Reading a minibinder interface, edit by edit

A tryptophan on a helix, with a large ring and an NH that can donate a hydrogen bond, marks this site on a dienelactone hydrolase domain-containing protein from Chloroflexota. Facing it is an 88-residue minibinder.

Target sequence: MLSIKRTGDHPEPAPEGEVGEGVCLETSRGDIHCLLHRAPEPNGAALLLAVGARGGFGGPADGLYPQLAEELAAEGFSSLRFEYRQANQLDECVLDALAAVSYLNSLGCGRIGVVGHSFGGAVALSAARYTKVIAAAVTLASQTHGAEDVVLLAPRPLLIVHGEEDVRLPVDCAHQIFDWAFEPKEKVLYPGAGHGLRECRQELLDLLRQWLPEKLLRLERQRA

Starting binder: SLSYDLTEEQARRLLRKMIQVIEKLIKKYGGDSNEQIVDRILDDSAGKVAFNRMKENKALVKALAEDEAAKVKSPRVVDVFRKIVAKL

Folding the sequences together gives this model.
Amino acid sequence: MLSIKRTGDHPEPAPEGEVGEGVCLETSRGDIHCLLHRAPEPNGAALLLAVGARGGFGGPADGLYPQLAEELAAEGFSSLRFEYRQANQLDECVLDALAAVSYLNSLGCGRIGVVGHSFGGAVALSAARYTKVIAAAVTLASQTHGAEDVVLLAPRPLLIVHGEEDVRLPVDCAHQIFDWAFEPKEKVLYPGAGHGLRECRQELLDLLRQWLPEKLLRLERQRA
Amino acid sequence: SLSYDLTEEQARRLLRKMIQVIEKLIKKYGGDSNEQIVDRILDDSAGKVAFNRMKENKALVKALAEDEAAKVKSPRVVDVFRKIVAKL
């Protein structure tokens, strides 16, 4: 039975060319290197942004994650980008995500939207099984392997995004994950977009900037 | 920790997902026997997903199975459902 315990954290320099505050999470299974996009006026919600199987801090659509993180910080949402300790090792990456959720929660962020690209979609959906702090999930061109726990996600909202021209993970992956899930669930497919989602970058940014605040701020959802 | 007990509502949702899969496969393969439908369910993507999660939480799922069966009108669906639960 795999488990992880966060034992501390400390600031560190961000990698060359990256934005965000470098933070190292100290855990019982090793260090997790993160980039924190801190909201100057926190609203109690946050994003956790998971990358693909190769790890690092990259992510989809040529810098979507740092741009989304910085724009939503202005609306009170801190964001955390994290580097996997052991990229492409699903169970270990899920533990990394859970430690990252614990860290954001310790900063006062009690409602977290998890966003995962490709392999990171499976990480996101798997992590959501193990914590109620994850309040919403988004998958971007996600694989099906490791995404099976989506069957347990409801009643938390799900947004599935996929490019119709994805030749690495066919759009049928999105259809399968959608079929496994219960409502509330949404599926947005972008014609002409491939696995990296570069071709729909602006549309995707606009979608996430609308969808994530809507689902993470309960007061907003109850307006008549 | 990657160990987690299901809530009652999650267990009911797994049972409802299984019933949905059974209904889908009976509609598609209505000429098969109930035993053949069971085999198809355990080969089906959503069927495997639901069954594997039910198997991880047998006691709670079995305790709730008849409550969920009682909501189903089709005797054939109920028969297949009970066969699936019996394999837990």
């Amino acid at each position: 039975m795999l488990s992880i315990k966060r034992t501390g954290d400390h600031p560190e320099p961000a990698p060359e060319g990256e934005v965000g505050e470098g933070v190292c999470l100290e855990t019982s299974r090793g260090d997790i290197h993160c980039l924190l996009h801190r909201a100057p006026e926190p609203n109690g919600a946050a994003l956790l942004l998971a990358v693909g199987a190769r790890g690092g801090f990259g992510g989809p659509a040529d810098g979507l994650y740092p741009q989304l993180a910085e724009e939503l910080a202005a609306e009170g949402f801190s964001s955390l980008r994290f580097e996997y300790r052991q990229a492409n090792q699903l169970d270990e990456c899920v533990l990394d995500a859970l430690a990252a959720v614990s860290y954001l929660n310790s900063l006062g962020c009690g409602r977290i939207g998890v966003v995962g690209h490709s392999f990171g979609g499976a990480v996101a959906l798997s992590a959501a099984r193990y914590t109620k702090v994850i309040a919403a999930a988004v998958t971007l061109a996600s694989q099906t392997h490791g995404a099976e726990d989506v069957v347990l996600l409801a009643p938390r909202p799900l947004l599935i995004v996929h490019g119709e021209e994805d030749v690495r993970l066919p759009v049928d992956c999105a259809h399968q994950i959608f079929d496994w899930a219960f409502e509330p669930k949404e599926k947005v497919l972008y014609p002409g977009a491939g696995h990296g989602l570069r071709e729909c970058r602006q549309e995707l940014l606009d979608l996430l900037r609308q969808w994530l605040p809507e689902k993470l701020l309960r007061l907003e959802r109850q307006r008549a | 920790s990657l160990s987690y007990d299901l809530t009652e509502e999650q267990a009911r949702r797994l049972l409802r997902k299984m019933i949905q899969v059974i209904e889908k496969l009976i509609k598609k393969y209505g000429g098969d026997s109930n035993e053949q439908i069971v085999d198809r369910i355990l080969d089906d993507s959503a069927g495997k997903v639901a069954f594997n999660r039910m198997k991880e939480n047998k006691a709670l799922v079995k305790a709730l199975a008849e409550d969920e069966a009682a909501k189903v009108k089709s005797p054939r669906v109920v028969d297949v459902f009970r066969k699936i639960v019996a394999k837990l």

Every structure and outcome here is computed, and none has been measured in a lab. Each trial edits the template, meaning the best binder so far, and is compared with it.

What happens with S45A, which removes a hydroxyl from the binder's third helix?

Prediction: The edit is expected to hurt badly. Ser45 hydrogen-bonds to the target's Gln176 and Trp180, whereas alanine only grazes Trp180. Losing those bonds probably explains the cost.

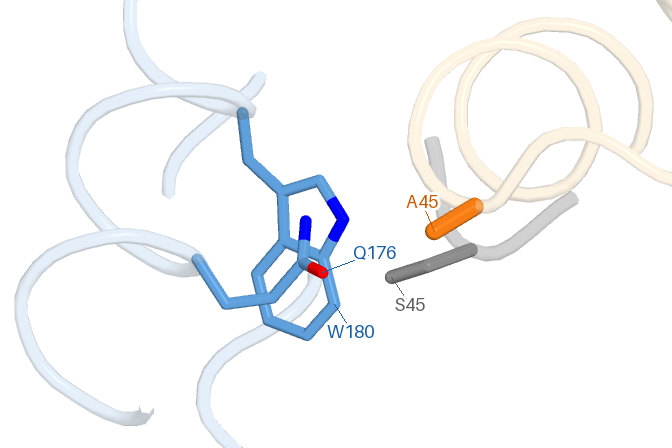
S45A beside target Gln176 and Trp180, with the old side chain gray, the new one orange and target residues blue. Throughout, dashed lines are the polar contacts of just the one model drawn; the text follows the consensus of the predictions, so the two can differ.

How does S45W, a large aromatic in the same place, compare?

Prediction: Computed affinity falls steeply. The new ring rests against the target's Thr144, Gln176 and Trp180, but both hydrogen bonds disappear. Binder Gln10 and Ala46 gain contacts while Tyr4 and Leu14 lose theirs. Bulk seems a poor substitute for polar pairing here.

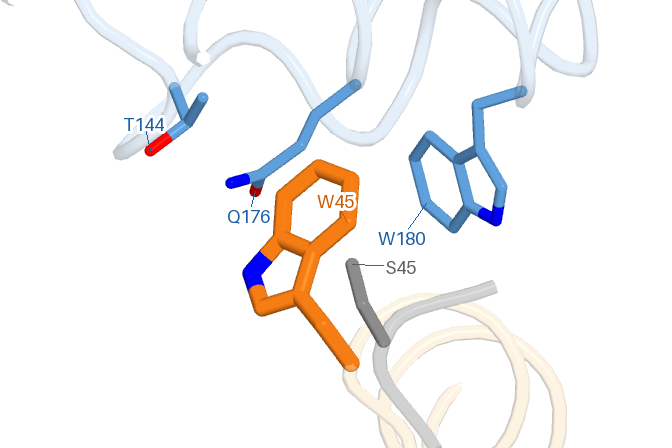
S45W with target Thr144, Gln176 and Trp180.

What does A59E do by adding a negative charge to the binder's fourth helix?

Prediction: It is predicted to be tolerated, and the template stays unchanged. Neither alanine nor glutamate keeps a lasting contact with the target.

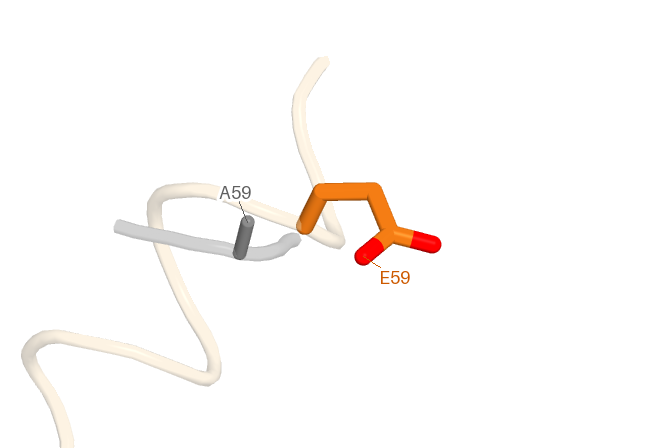
A59E, with no target residue near enough to draw.

What follows from K17M, which removes a charge from the binder's first helix?

Prediction: This is predicted to weaken binding greatly. Lys17 lies against the target's Val151 and Phe182 and hydrogen-bonds to the backbone of Asp179. Methionine keeps only the Phe182 contact, suggesting that lysine's amine matters alongside its carbon chain.

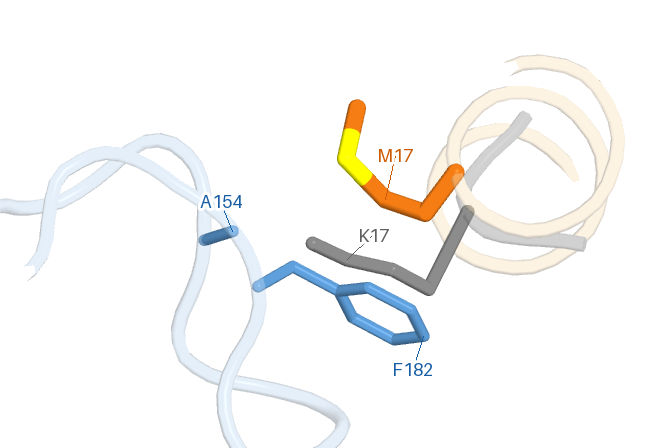
K17M with target Ala154 and Phe182, the old binder overlaid on the new pose.

How does K24A/S45A fare, placing alanines in the first and third helices?

Prediction: The pair is predicted to be very damaging. Binder position 24 loses a faint touch on target Asp179, and position 45 again loses its hydrogen bonds. S45A was already costly alone, so this says little about K24A.

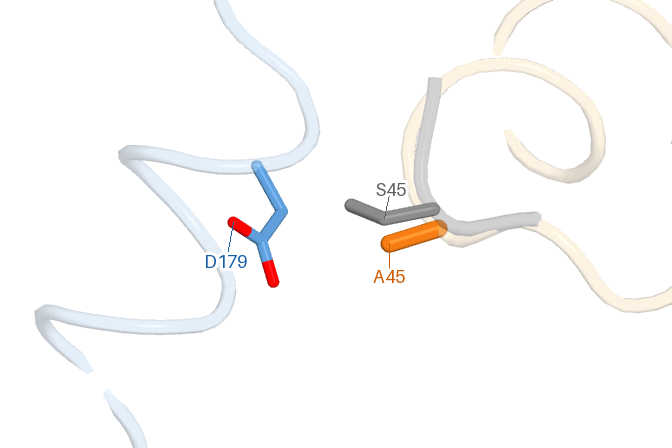
S45A with target Asp179, the old binder overlaid on the new pose.

What about L6W, in the binder's opening loop?

Prediction: Modelled affinity falls. Leu6 sits against the target's Leu152, while tryptophan leans on Arg129 instead. The larger ring apparently gives up a useful pairing of two leucines.

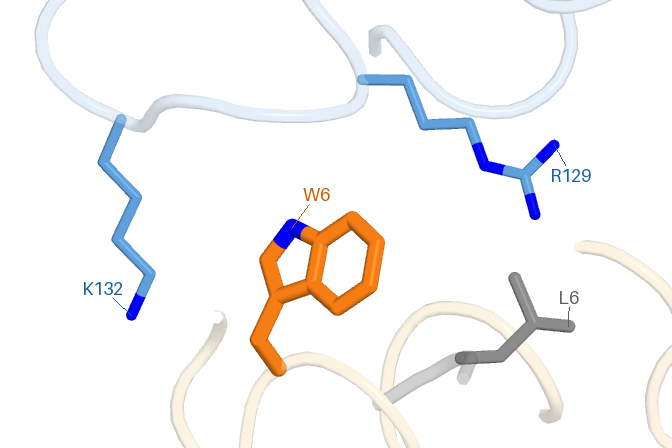
L6W with target Arg129 and Lys132, the old binder overlaid on the new pose.

What comes of Y4K, trading a ring for a flexible, charged chain in that loop?

Prediction: The edit is predicted to strengthen binding, and it joins the template. Tyrosine's contact with target Tyr130 gives way to a hydrogen bond from the binder's backbone to target Arg129. Since the lysine side chain does not make that bond, it may instead let the loop settle differently.

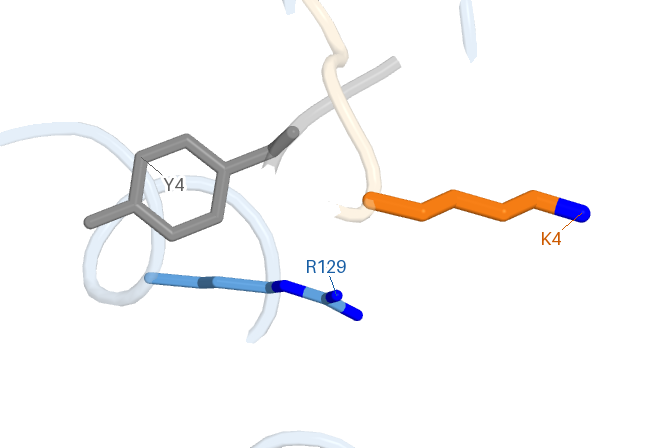
Y4K with target Arg129, the old binder overlaid on the new pose.

How does the third helix take V49H?

Prediction: Histidine is expected to hurt. Like valine, it touches the target's Glu148, Val151 and Trp180, and it adds a hydrogen bond to the Glu148 backbone. The opening loop gains contacts too, but binder Lys17 loses its bond to the Trp180 backbone, and Lys24 its salt bridge to target Asp179. A larger, polar ring may unsettle neighbouring interactions.

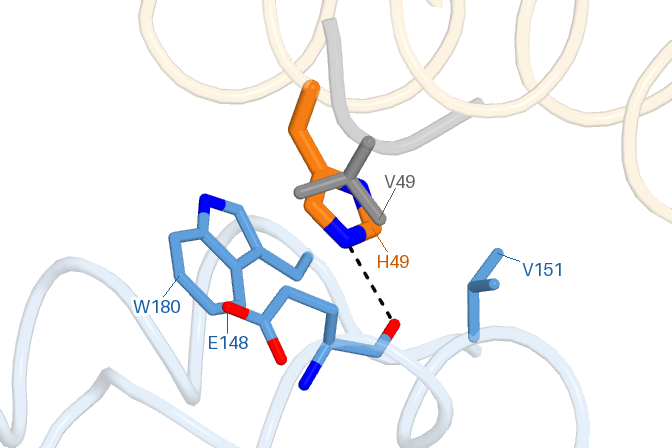
V49H with target Glu148, Val151 and Trp180.

What does K4W do in the opening loop?

Prediction: It is predicted to weaken binding. Tryptophan keeps the backbone bond to target Arg129 and reaches Tyr130, but binder Leu2 loses its backbone pairing with the target's Leu2, and binder Ser3 leaves target Met1. A ring here may pull the chain's tip out of place.

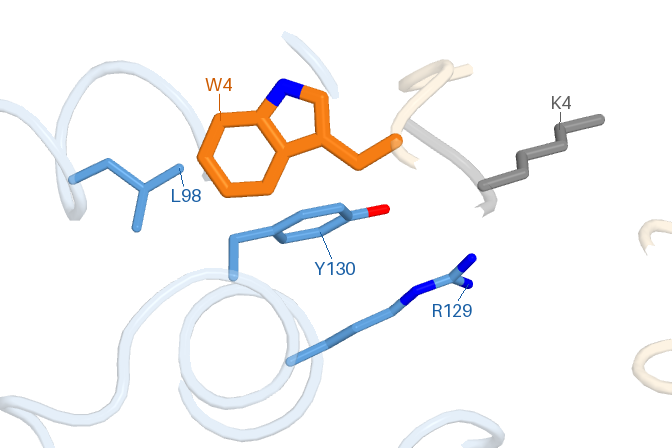
K4W with target Leu98, Arg129 and Tyr130.

What results from S45N/R53F, both in the third helix?

Prediction: Computed affinity holds about level, and neither edit is kept. Asn45 hydrogen-bonds to the target's Asp179, Trp180 and Gln176 backbone. Arg53 has a salt bridge to target Asp149 but sits near the similarly charged Arg129; phenylalanine instead covers Glu148, Asp149 and Val151. The edits could each be neutral, or could cancel.

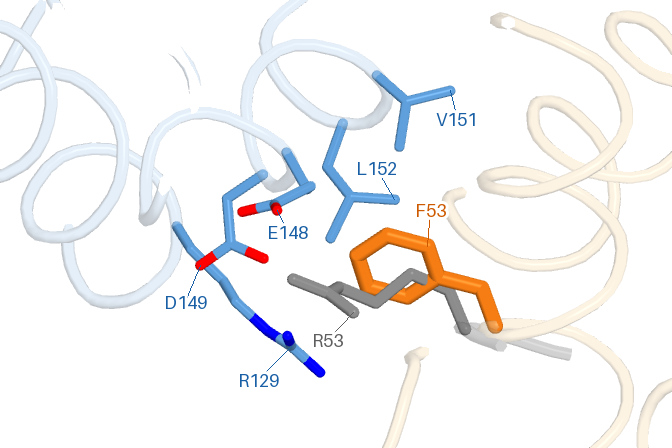
R53F with target Arg129, Glu148, Asp149, Val151 and Leu152.

And L14V/R53M, spanning the first and third helices?

Prediction: Together they are predicted to be advantageous, and both enter the template. Met53 lies along the target's Glu148, Asp149 and Val151, giving up the salt bridge but removing the like charge near Arg129. Val14 only brushes target Leu152, where leucine contacts both Val151 and Leu152. The binder's Ser3, Asp5 and Gln10 gain contacts. Relieved repulsion is a plausible contributor, but neither edit is tested alone.

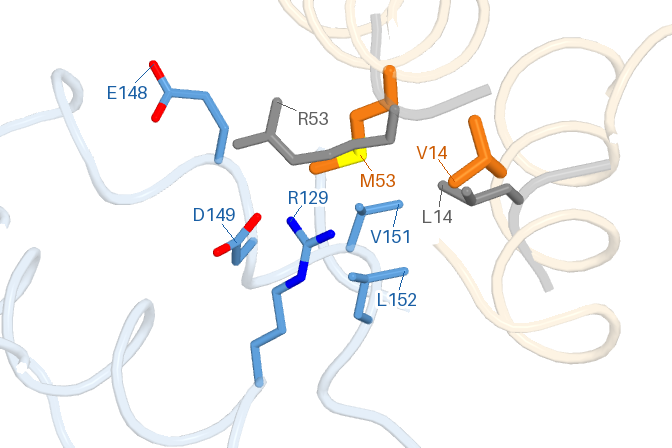
L14V/R53M with target Arg129, Glu148, Asp149, Val151 and Leu152.

What happens when R13I/K17I puts two branched side chains on the first helix?

Prediction: Modelled affinity drops sharply. Arg13 hydrogen-bonds to the target backbone at Leu152 and Ala154, and Lys17 does so at Asp179 and Trp180. Isoleucine side chains can make none of these bonds: Ile13 merely skims Val151 and Leu152, while Ile17 retains contact with Val151 and Phe182. The K17M trial suggests that losing lysine accounts for at least part of the drop.

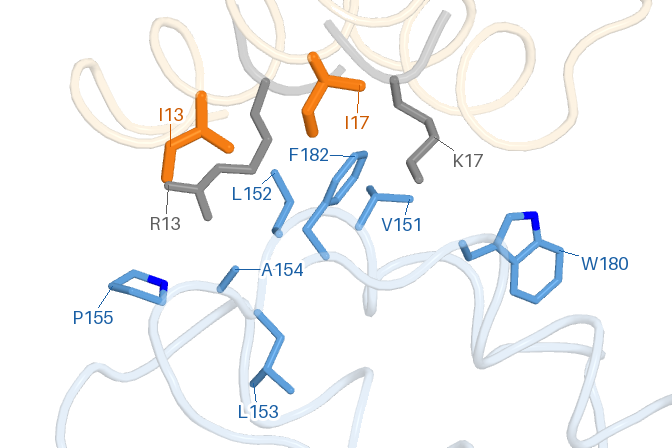
R13I/K17I with target residues including Val151, Leu152, Ala154, Trp180 and Phe182.

How does R13L fare on its own?

Prediction: It is expected to help, and the template takes it on. Leucine gives up arginine's hydrogen bonds and nestles against the target's Leu152 and Phe182, a nonpolar patch that seems to suit it. Nearby, binder Glu9 gains a salt bridge to target Lys132, and binder Gln10 a hydrogen bond to the Arg129 backbone.

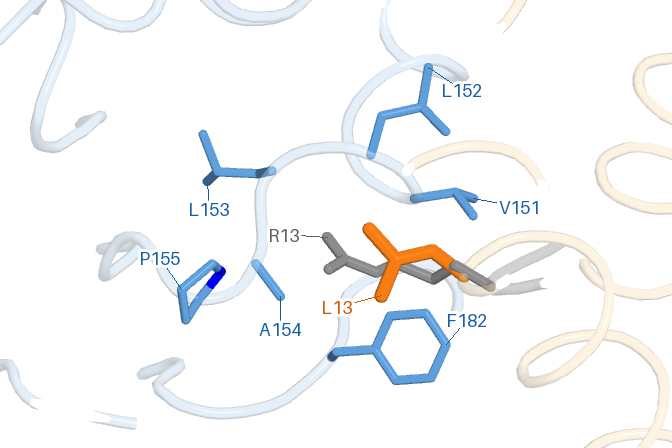
R13L with target residues including Leu152, Ala154 and Phe182.

What do the two serines of D5S/A46S change?

Prediction: They are predicted to be tolerated without clear gain, so the template stands. Binder position 5, in the opening loop, bonds to target Arg129 through its backbone, which serine preserves. Position 46, on the third helix, remains at the fringe of the target's Asp179 and Trp180.

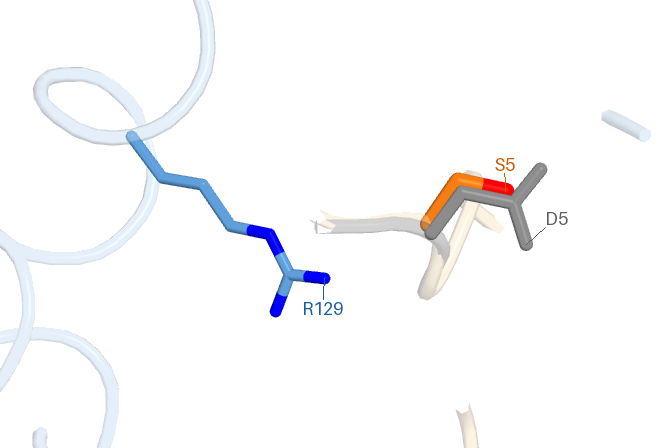
D5S with target Arg129.

Where does K4Y/V49A lead, with a ring in the opening loop and a shorter side chain on the third helix?

Prediction: The combination is predicted to weaken binding. Tyr4 keeps the backbone bond to target Arg129, while Ala49 still touches Glu148 but no longer reaches Trp180. That lost contact may matter, though tyrosine has already ranked below lysine at position 4, so either edit could be responsible.

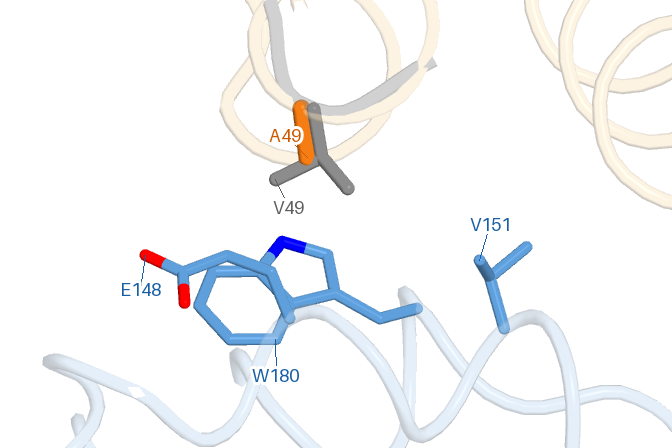
V49A with target Glu148, Val151 and Trp180.

The best design overall carries Y4K/R13L/L14V/R53M. It is predicted to bind far better than the start, with a confidently modelled interface.

Final binder: SLSKDLTEEQARLVLRKMIQVIEKLIKKYGGDSNEQIVDRILDDSAGKVAFNMMKENKALVKALAEDEAAKVKSPRVVDVFRKIVAKL

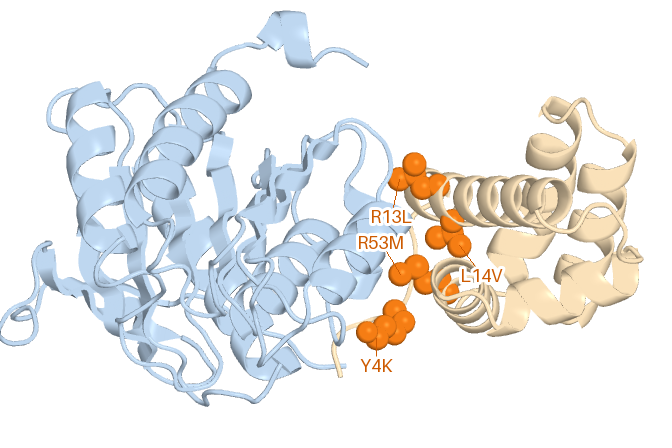
The final complex, target pale blue and binder pale orange, with side chains that differ from the start as orange spheres.

Around the target's Trp180, the predictions favor well-placed hydrogen bonds: a small polar residue at binder position 45, with serine best supported, and lysine at 17 to reach the target backbone. Valine at 49 is preferred to histidine and reaches Trp180 where alanine does not.

Around the target's Leu152 and Phe182, they favor leucines at binder positions 6 and 13. Methionine at 53 and valine at 14 are supported only as a pair. The opening loop holds the target's Arg129 and Tyr130 largely through its backbone, and does better with lysine than with a ring at position 4.

The predictions argue against stripping hydrogen bonds from binder positions 17 and 45, and against bulky rings at 4, 6, 45 and 49, even where those rings add contacts of their own.